Side-chain edits in a minibinder against a thioredoxin family protein

The target was a thioredoxin family protein from Lyngbya confervoides.

Target sequence: MPVLVSFWAPWCGLCRIVEPMLQQFHATSAPALKLVKINADENLSLARLYQLKSIPALFLFVQGELVYRQDLLGDRHHIQASLAELVNCLGLVAR

Starting binder sequence: GISKNSPEYQDAKLYVMWRTNAPDGKFTKKQIEKAKKDIENHPIFIKSKKLREAFKELAKEYL

Co-folded model of the target and the binder:
Amino acid sequence: MPVLVSFWAPWCGLCRIVEPMLQQFHATSAPALKLVKINADENLSLARLYQLKSIPALFLFVQGELVYRQDLLGDRHHIQASLAELVNCLGLVAR
Amino acid sequence: GISKNSPEYQDAKLYVMWRTNAPDGKFTKKQIEKAKKDIENHPIFIKSKKLREAFKELAKEYL
Repeated sequence: MPVLVSFWAPWCGLCRIVEPMLQQFHATSAPALKLVKINADENLSLARLYQLKSIPALFLFVQGELVYRQDLLGDRHHIQASLAELVNCLGLVAR
Repeated sequence: GISKNSPEYQDAKLYVMWRTNAPDGKFTKKQIEKAKKDIENHPIFIKSKKLREAFKELAKEYL
């Protein structure tokens, strides 16, 4: 089962835009994946492990393996592009 | 002192990168001053002496 991880923080304004877009994406385009939200402020060791460069960030894990990451999301358009890439990744992994 | 190789130093550096929008990890004095203000009231830094010391070590290079 694919796991989509969303890194967020309370001070992150763009994260408030990401949240409803992820809920819509999960419900309509990828209902079979598990959506996990991680507060990066409270998980600095995990952020260090992946050298997380900015918030928000989207990571896709399949069978425990990181197959997609985007941690340079600057606006709504970058988020939309990342979700489109995730659809392609999920299609390739399902093959 | 906190070593630049320590996990606490790396954690503090990542936080500053996020708060100052400097994903390359290269900061200006102004960015470090902004991060210093943010950290004063940040619960994780308030609770962790090692993280506060790590930030002070990081800031020495820019202040």

All structures and outcomes reported here were computed, not measured.

1. The first round applied Arg19Lys and Ile44Tyr to the starting binder. Arg19, in the first helix, had rested against target Trp11, while loop residue Ile44 had only grazed target Asp41 and Leu44. The pair was predicted to destabilize the complex severely, and the starting design remained the incumbent. No reliable binding mode emerged, so the loss could not be assigned to either edit.

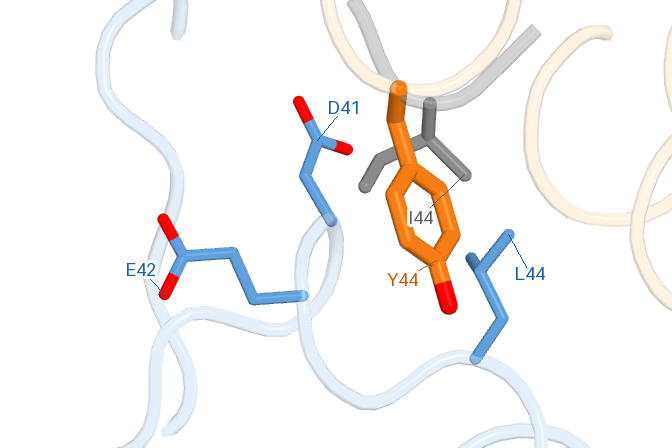
Binder edit Ile44Tyr is shown with the old side chain in gray, the new one in orange, and target Asp41, Glu42 and Leu44 in blue. Dashes in these pictures mark polar contacts in a single prediction; only those that persist from model to model count as bonds in the text.

2. This round combined Asp11Glu, Tyr15Trp and Ile44Val. Binder Asp11 had touched target Leu44 and formed a salt bridge with target Arg48; Tyr15 had brushed target Trp11 and Asp41, and Ile44 target Asp41 and Leu44. With these edits applied, predicted binding went up sharply, and all three were carried forward. Glu11 kept the salt bridge and lay against both Leu44 and Arg48 of the target, Trp15 hydrogen-bonded to target Asp41, and Val44 remained peripheral. Binder Leu14 also reached target Lys53. The first helix may have seated better, although no single edit could be credited.

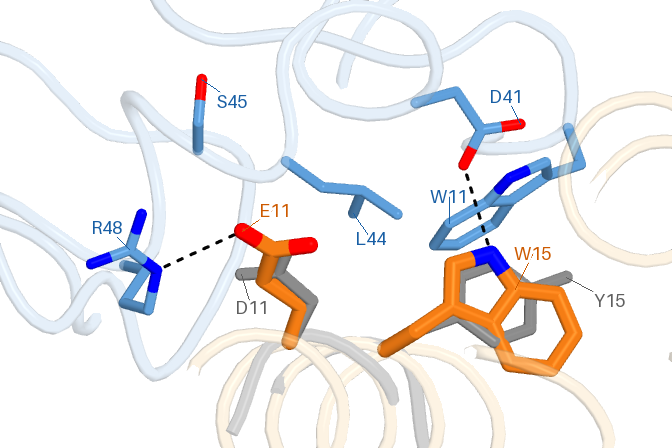
Binder edits Asp11Glu and Tyr15Trp are shown with target Trp11, Asp41, Leu44 and Arg48.

3. Gln10Val replaced a first-helix glutamine that had leaned on target Arg48. Predicted affinity went down steeply, and the edit was discarded. The variant could not be placed on the target with confidence. Valine is short, branched near the backbone and less suited to helices, so it may have lost reach toward the arginine or unsettled the helix.

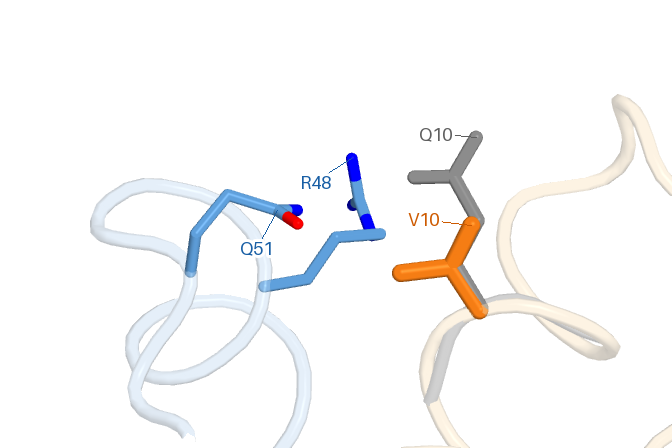
Gln10Val is overlaid on the incumbent's pose beside target Arg48 and Gln51.

4. Glu11Asp shortened the binder acid that contacted target Leu44 and paired with target Arg48. The modelled interface bound about as well as before, and the incumbent kept Glu11. Aspartate preserved both contacts and the salt bridge; elsewhere, binder Val44 gained target Asp41 and binder Leu14 lost target Lys53. Either acid apparently served, which suggested that lengthening this side chain had not been the main source of the gain in round 2.

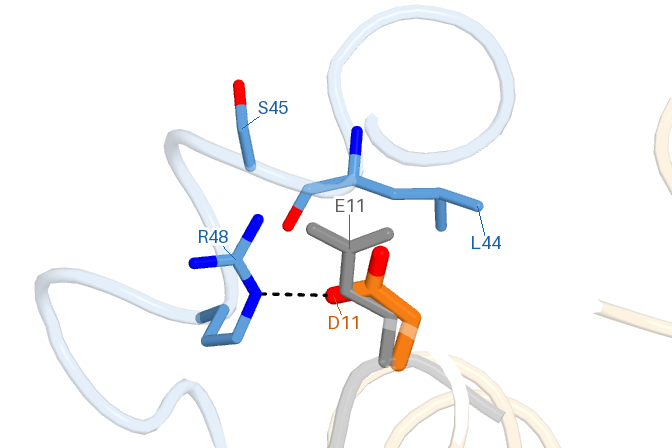
Glu11Asp is shown with target Leu44, Ser45 and Arg48.

5. Leu14Met and Trp18Met were made together. Binder Leu14 had touched target Arg48 and Lys53. Trp18 had sat among target Trp11, Ala40, Leu44, Ala47 and Leu52 through Ile55, hydrogen-bonding to the Leu52 backbone. The computed association was disfavored relative to the incumbent, which was retained. Met14 touched target Arg48 and Gln51, while Met18 kept only target Ala40 and Leu52 through Ser54, without the hydrogen bond. A flexible chain probably filled this site less well than an aromatic ring, though Leu14Met may have shared the cost.

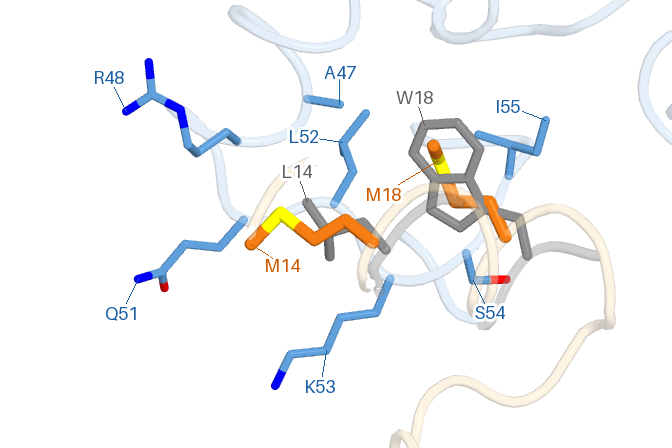
Trp18Met and Leu14Met are shown with target Ala47, Arg48 and Gln51 through Ile55.

6. Gln10Leu, Glu11Val and Arg19His came next. Binder Gln10 had contacted target Arg48, Glu11 had bridged to that arginine and touched target Leu44, and Arg19 had met target Trp11. The set greatly destabilized the modelled complex and was dropped. No dependable pose was obtained. Removing two polar neighbors of Arg48, including its charge partner, was a plausible cause, but could not be separated from the histidine's effect.

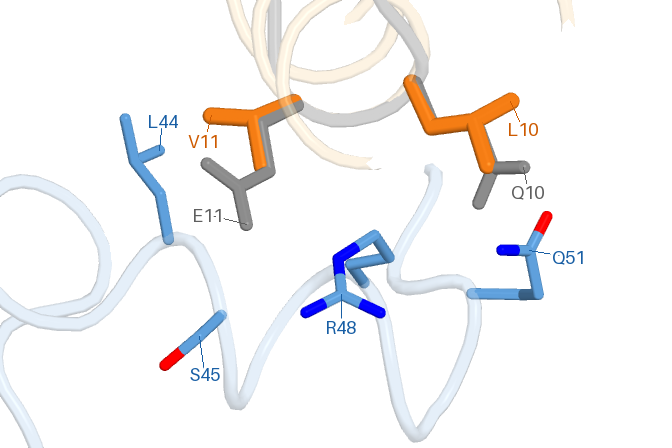
Glu11Val and Gln10Leu are overlaid on the incumbent's pose near target Leu44, Ser45, Arg48 and Gln51.

7. Leu14Lys exchanged the binder leucine that lay against target Arg48 and Lys53. With this edit, expected binding fell far below that of the incumbent, and leucine stayed. The binding mode became uncertain. Leucine can cover the hydrocarbon stems of basic side chains, whereas lysine probably brought a repulsive positive charge between them.

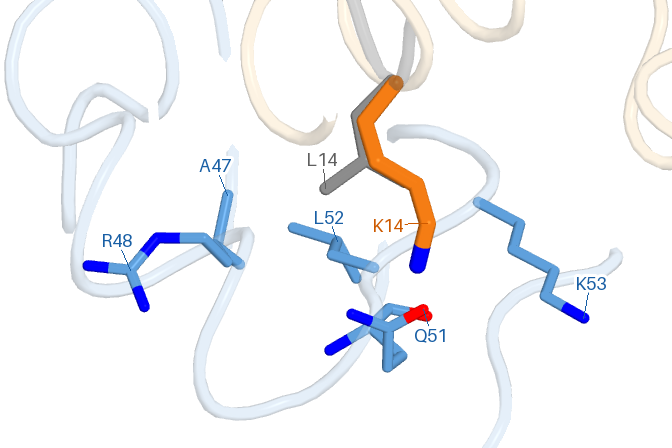
Leu14Lys is superimposed on the incumbent's pose among target Arg48, Gln51 and Lys53.

8. This round introduced Trp15Lys, Met17Leu and Arg19Trp into the first helix. Trp15 had hydrogen-bonded to target Asp41, Met17 had touched target Lys53, and Arg19 had rested on target Trp11. Predicted affinity dropped heavily, and none was kept. The variant had no trustworthy pose from which to read a cause. Any attraction between Lys15 and the target aspartate, or between the two tryptophans, was evidently insufficient in this combination.

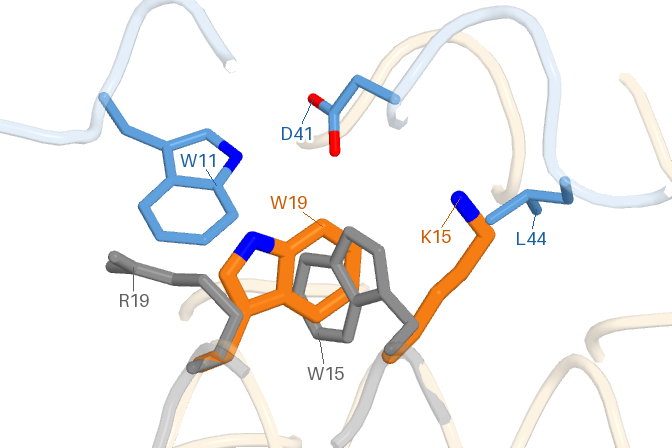
Trp15Lys and Arg19Trp are overlaid on the incumbent's pose with target Trp11, Asp41 and Leu44.

9. Glu11Asp was paired with Arg19Glu, altering the binder's salt bridge partner for target Arg48 and its contact with target Trp11. The interface was predicted to bind far worse, and the incumbent stood. No convincing arrangement was found. Because Glu11Asp alone had been roughly neutral, the loss pointed to Arg19Glu. Arginine can lay its positive group against an indole ring, an interaction that glutamate would probably not replace.

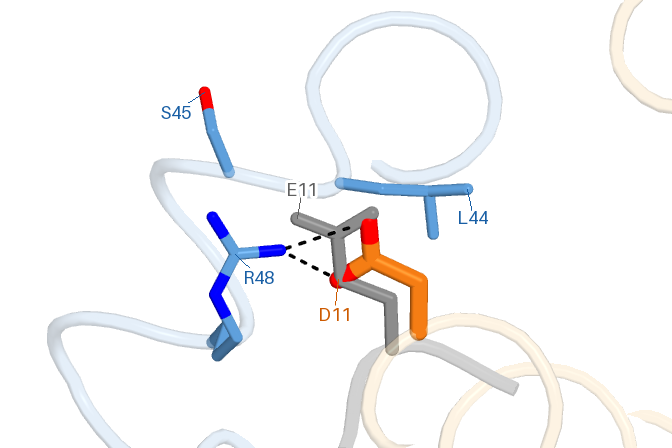
Glu11Asp is shown beside target Leu44, Ser45 and Arg48.

10. Trp18Tyr and Val44Ile were tried together. Binder Trp18 had occupied the site lined by target Trp11, Ala40, Leu44, Ala47 and Leu52 through Ile55, while Val44 had scarcely reached target Asp41 and Leu44. The predicted association was favored over the incumbent, and this variant replaced it. Tyr18 touched target Trp11, Ala40, Ser54 and Ile55, and hydrogen-bonded to the backbone of Ala40 instead of Leu52. Ile44 settled against target Glu42 and Leu44, and binder Leu14 gained target Gln51. The new hydrogen bond, the fuller loop contact or both may have outweighed the smaller ring's reduced coverage.

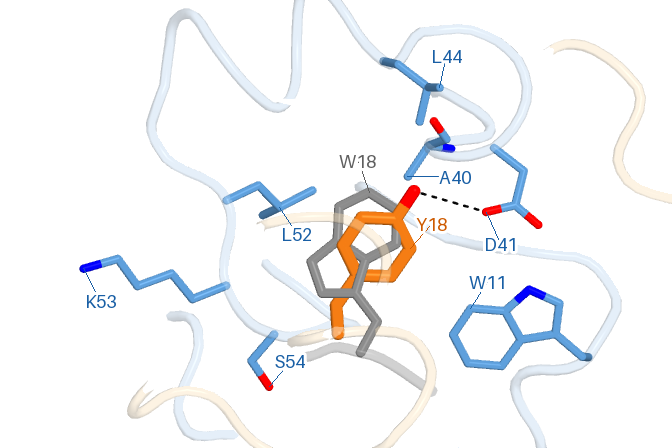
Trp18Tyr is shown with target Trp11, Ala40, Asp41, Leu44 and Leu52 through Ser54.

11. Pro43Leu, Phe45Trp and Leu51Asp altered a binder loop and the third helix. Pro43 had made no steady target contact, whereas Phe45 and Leu51 had both lain against target Leu44. The edits strongly destabilized the computed complex and were rejected. The variant's position on the target was unresolved. A larger ring or a charge beside the target leucine might have spoiled a hydrophobic patch, and losing proline might have loosened the loop.

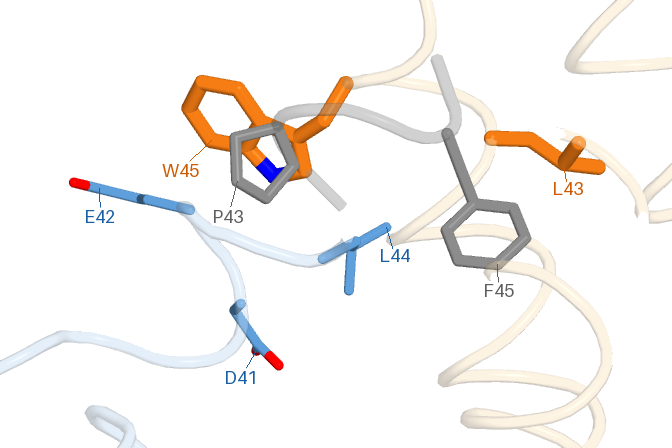
Phe45Trp and Pro43Leu are superimposed on the incumbent's pose near target Asp41, Glu42 and Leu44.

12. Leu14Met was combined with Pro23Leu. Binder Leu14 had contacted target Arg48, Gln51 and Lys53, and loop residue Pro23 had touched the same lysine. Under these edits, predicted binding went down sharply, leaving the incumbent in place. No reliable pose remained. Met14 had permitted a defined complex in round 5, which cast some suspicion on the loss of the rigid proline, but the backgrounds differed and neither edit was isolated.

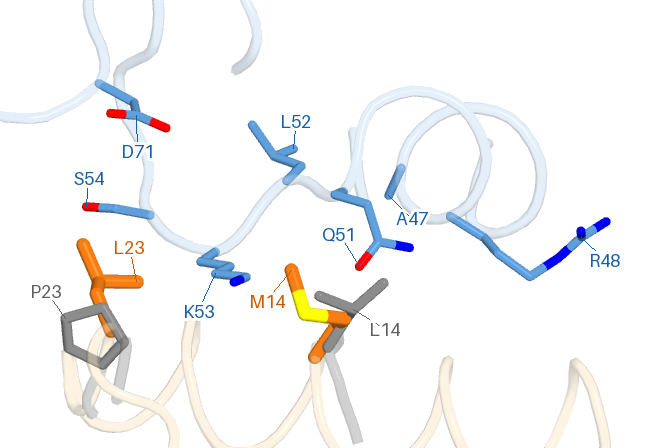
Leu14Met and Pro23Leu are overlaid on the incumbent's pose with target Arg48, Gln51, Lys53 and Asp71.

13. Gln10Val was applied again, now in the binder carrying Tyr18 and Ile44, where Gln10 still touched target Arg48. Computed affinity fell steeply, and glutamine was retained. Once more the binder could not be placed reliably. The agreement with round 3 suggested that valine's poor fit was local and unrelieved by the intervening edits.

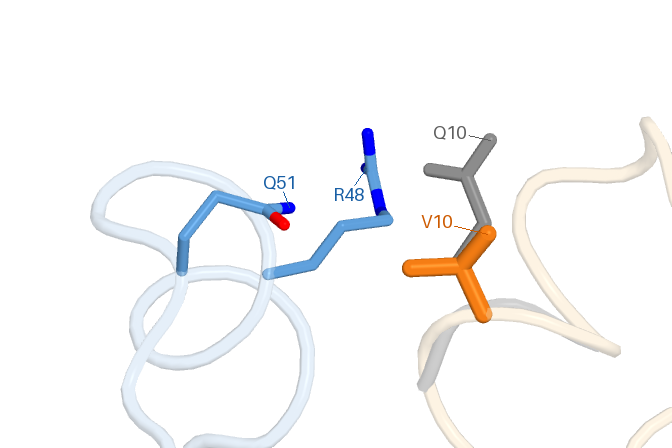
Gln10Val is superimposed on the incumbent's pose next to target Arg48 and Gln51.

14. Trp15Tyr restored the starting residue where binder Trp15 had hydrogen-bonded to target Asp41 and touched target Leu44. The modelled interface bound better, and the variant became the incumbent. Tyr15 kept the leucine contact but not the hydrogen bond. Binder Tyr18, one helical turn away, gained a hydrogen bond to the target Asp41 backbone and a contact with target Leu44. The smaller ring may therefore have helped indirectly, by letting its neighbor settle closer.

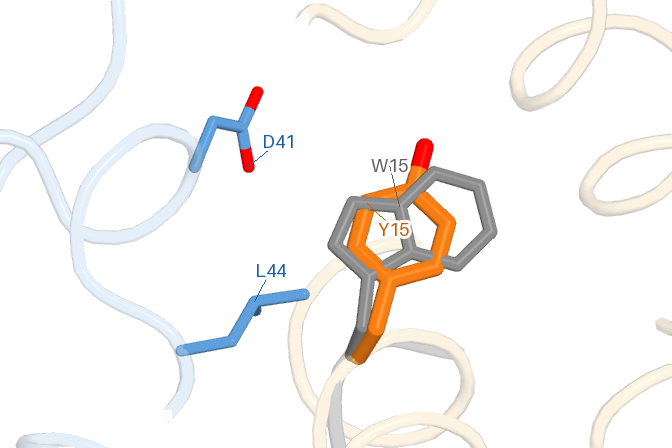
Trp15Tyr is shown with target Asp41 and Leu44.

15. Tyr18His and Arg19Asn changed adjacent binder residues that both touched target Trp11. Tyr18 had also contacted target Ala40, Leu44, Ser54 and Ile55, with hydrogen bonds to Ala40 and Asp41. The expected association was heavily disfavored relative to the incumbent, and both edits were dropped. No credible pose emerged. Histidine may have been too short to reproduce the tyrosine's hydrogen bonds, and asparagine too short to cover the indole, but their effects were not separated.

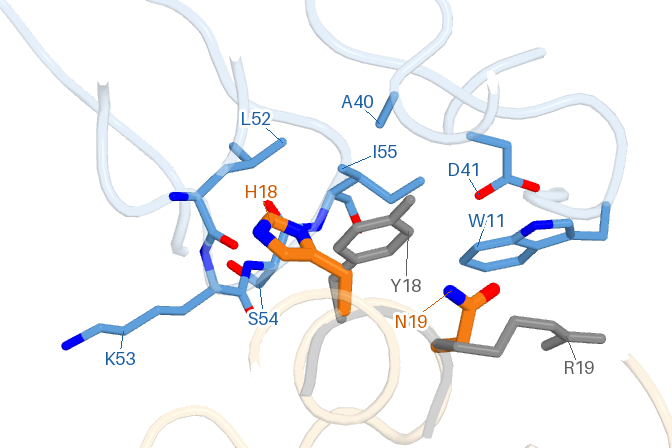
Tyr18His and Arg19Asn are overlaid on the incumbent's pose among target Trp11, Ala40, Asp41 and Leu52 through Ile55.

16. Gln10Glu and Glu11Trp replaced two binder neighbors of target Arg48, of which Glu11 had supplied the salt bridge and touched target Leu44. They were predicted to destabilize the complex greatly and were not adopted. The bound arrangement was uncertain. An acid at position 10 may have been unable to stand in for the one at 11, or the tryptophan may have crowded the target helix.

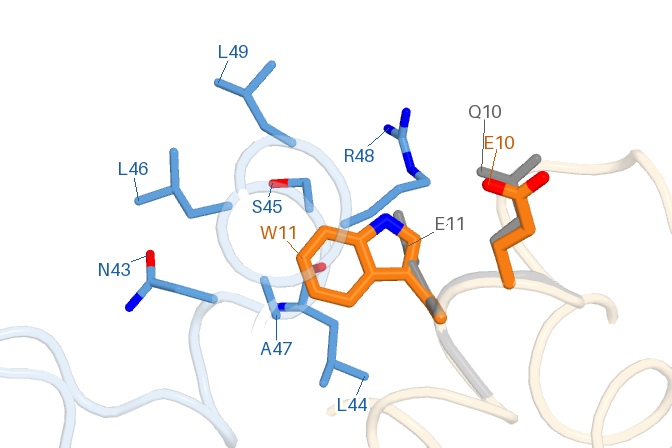
Glu11Trp and Gln10Glu are superimposed on the incumbent's pose along target Asn43 through Leu49.

17. Pro7Leu and Tyr18Trp were applied together. Binder Pro7 had touched target Arg48, and Tyr18 had hydrogen-bonded to target Ala40 and Asp41 from its site beside target Trp11. Predicted binding went down by a large margin, and the incumbent held. Leu7 still touched the arginine, while Trp18 regained its broad contacts and its bond to the target Leu52 backbone. Binder His42 gained a hydrogen bond to target Asp41, but Ile44 lost target Glu42 and Phae45 lost target Leu44. The larger ring may have shifted the loop, although Pro7Leu could also have contributed.

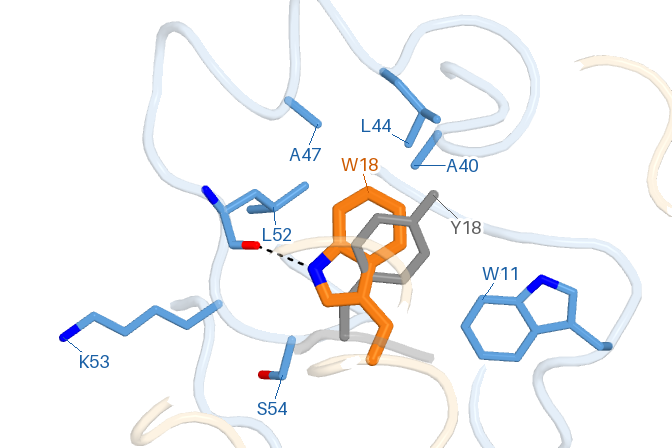
Tyr18Trp is shown with target Trp11, Ala40, Leu44, Ala47 and Leu52 through Ser54.

The best design overall came from round 14. It had a confidently modelled interface and was predicted to bind far better than the start. Positions 15 and 44 had reverted, so it differed only by Asp11Glu and Trp18Tyr.

Final binder sequence: GISKNSPEYQEAKLYVMYRTNAPDGKFTKKQIEKAKKDIENHPIFIKSKKLREAFKELAKEYL

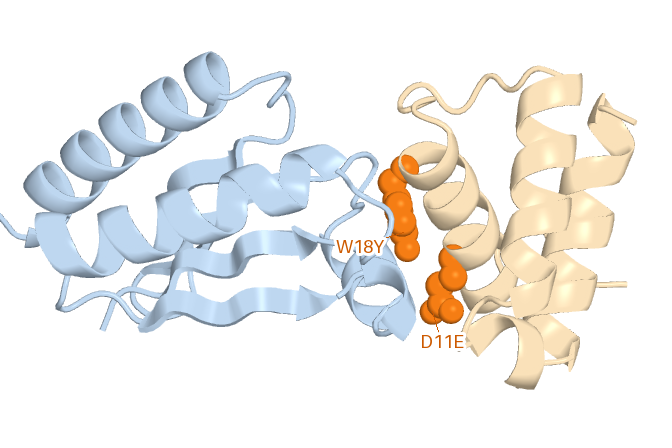
The final complex is shown with the target in pale blue, the binder in pale orange, and the side chains changed by Asp11Glu and Trp18Tyr as orange spheres.

The predictions favored a binder whose first helix carried most of the interface. Position 18 did best with tyrosine, which lay against target Trp11 and Leu44 and hydrogen-bonded to target Ala40 and Asp41; alongside it, tyrosine was preferred to tryptophan at position 15. Target Arg48 was best served by Gln10 and an acid at 11, with Pro7 nearby. The basic surface of target Arg48 and Lys53 suited a nonpolar leucine at 14, and target Trp11 suited arginine at 19. Binder Met17 and Pro23 covered target Lys53, while His42 engaged target Asp41 and the hydrophobic Ile44 and Phe45 covered target Leu44.

The clearest choices to avoid were valine at 10, lysine at 14 and glutamate at 19. Other replacements of Arg19, loss of the acid at 11, methionine or histidine at 18, and replacement of prolines were also disfavored in the predictions, though only in combination with other edits.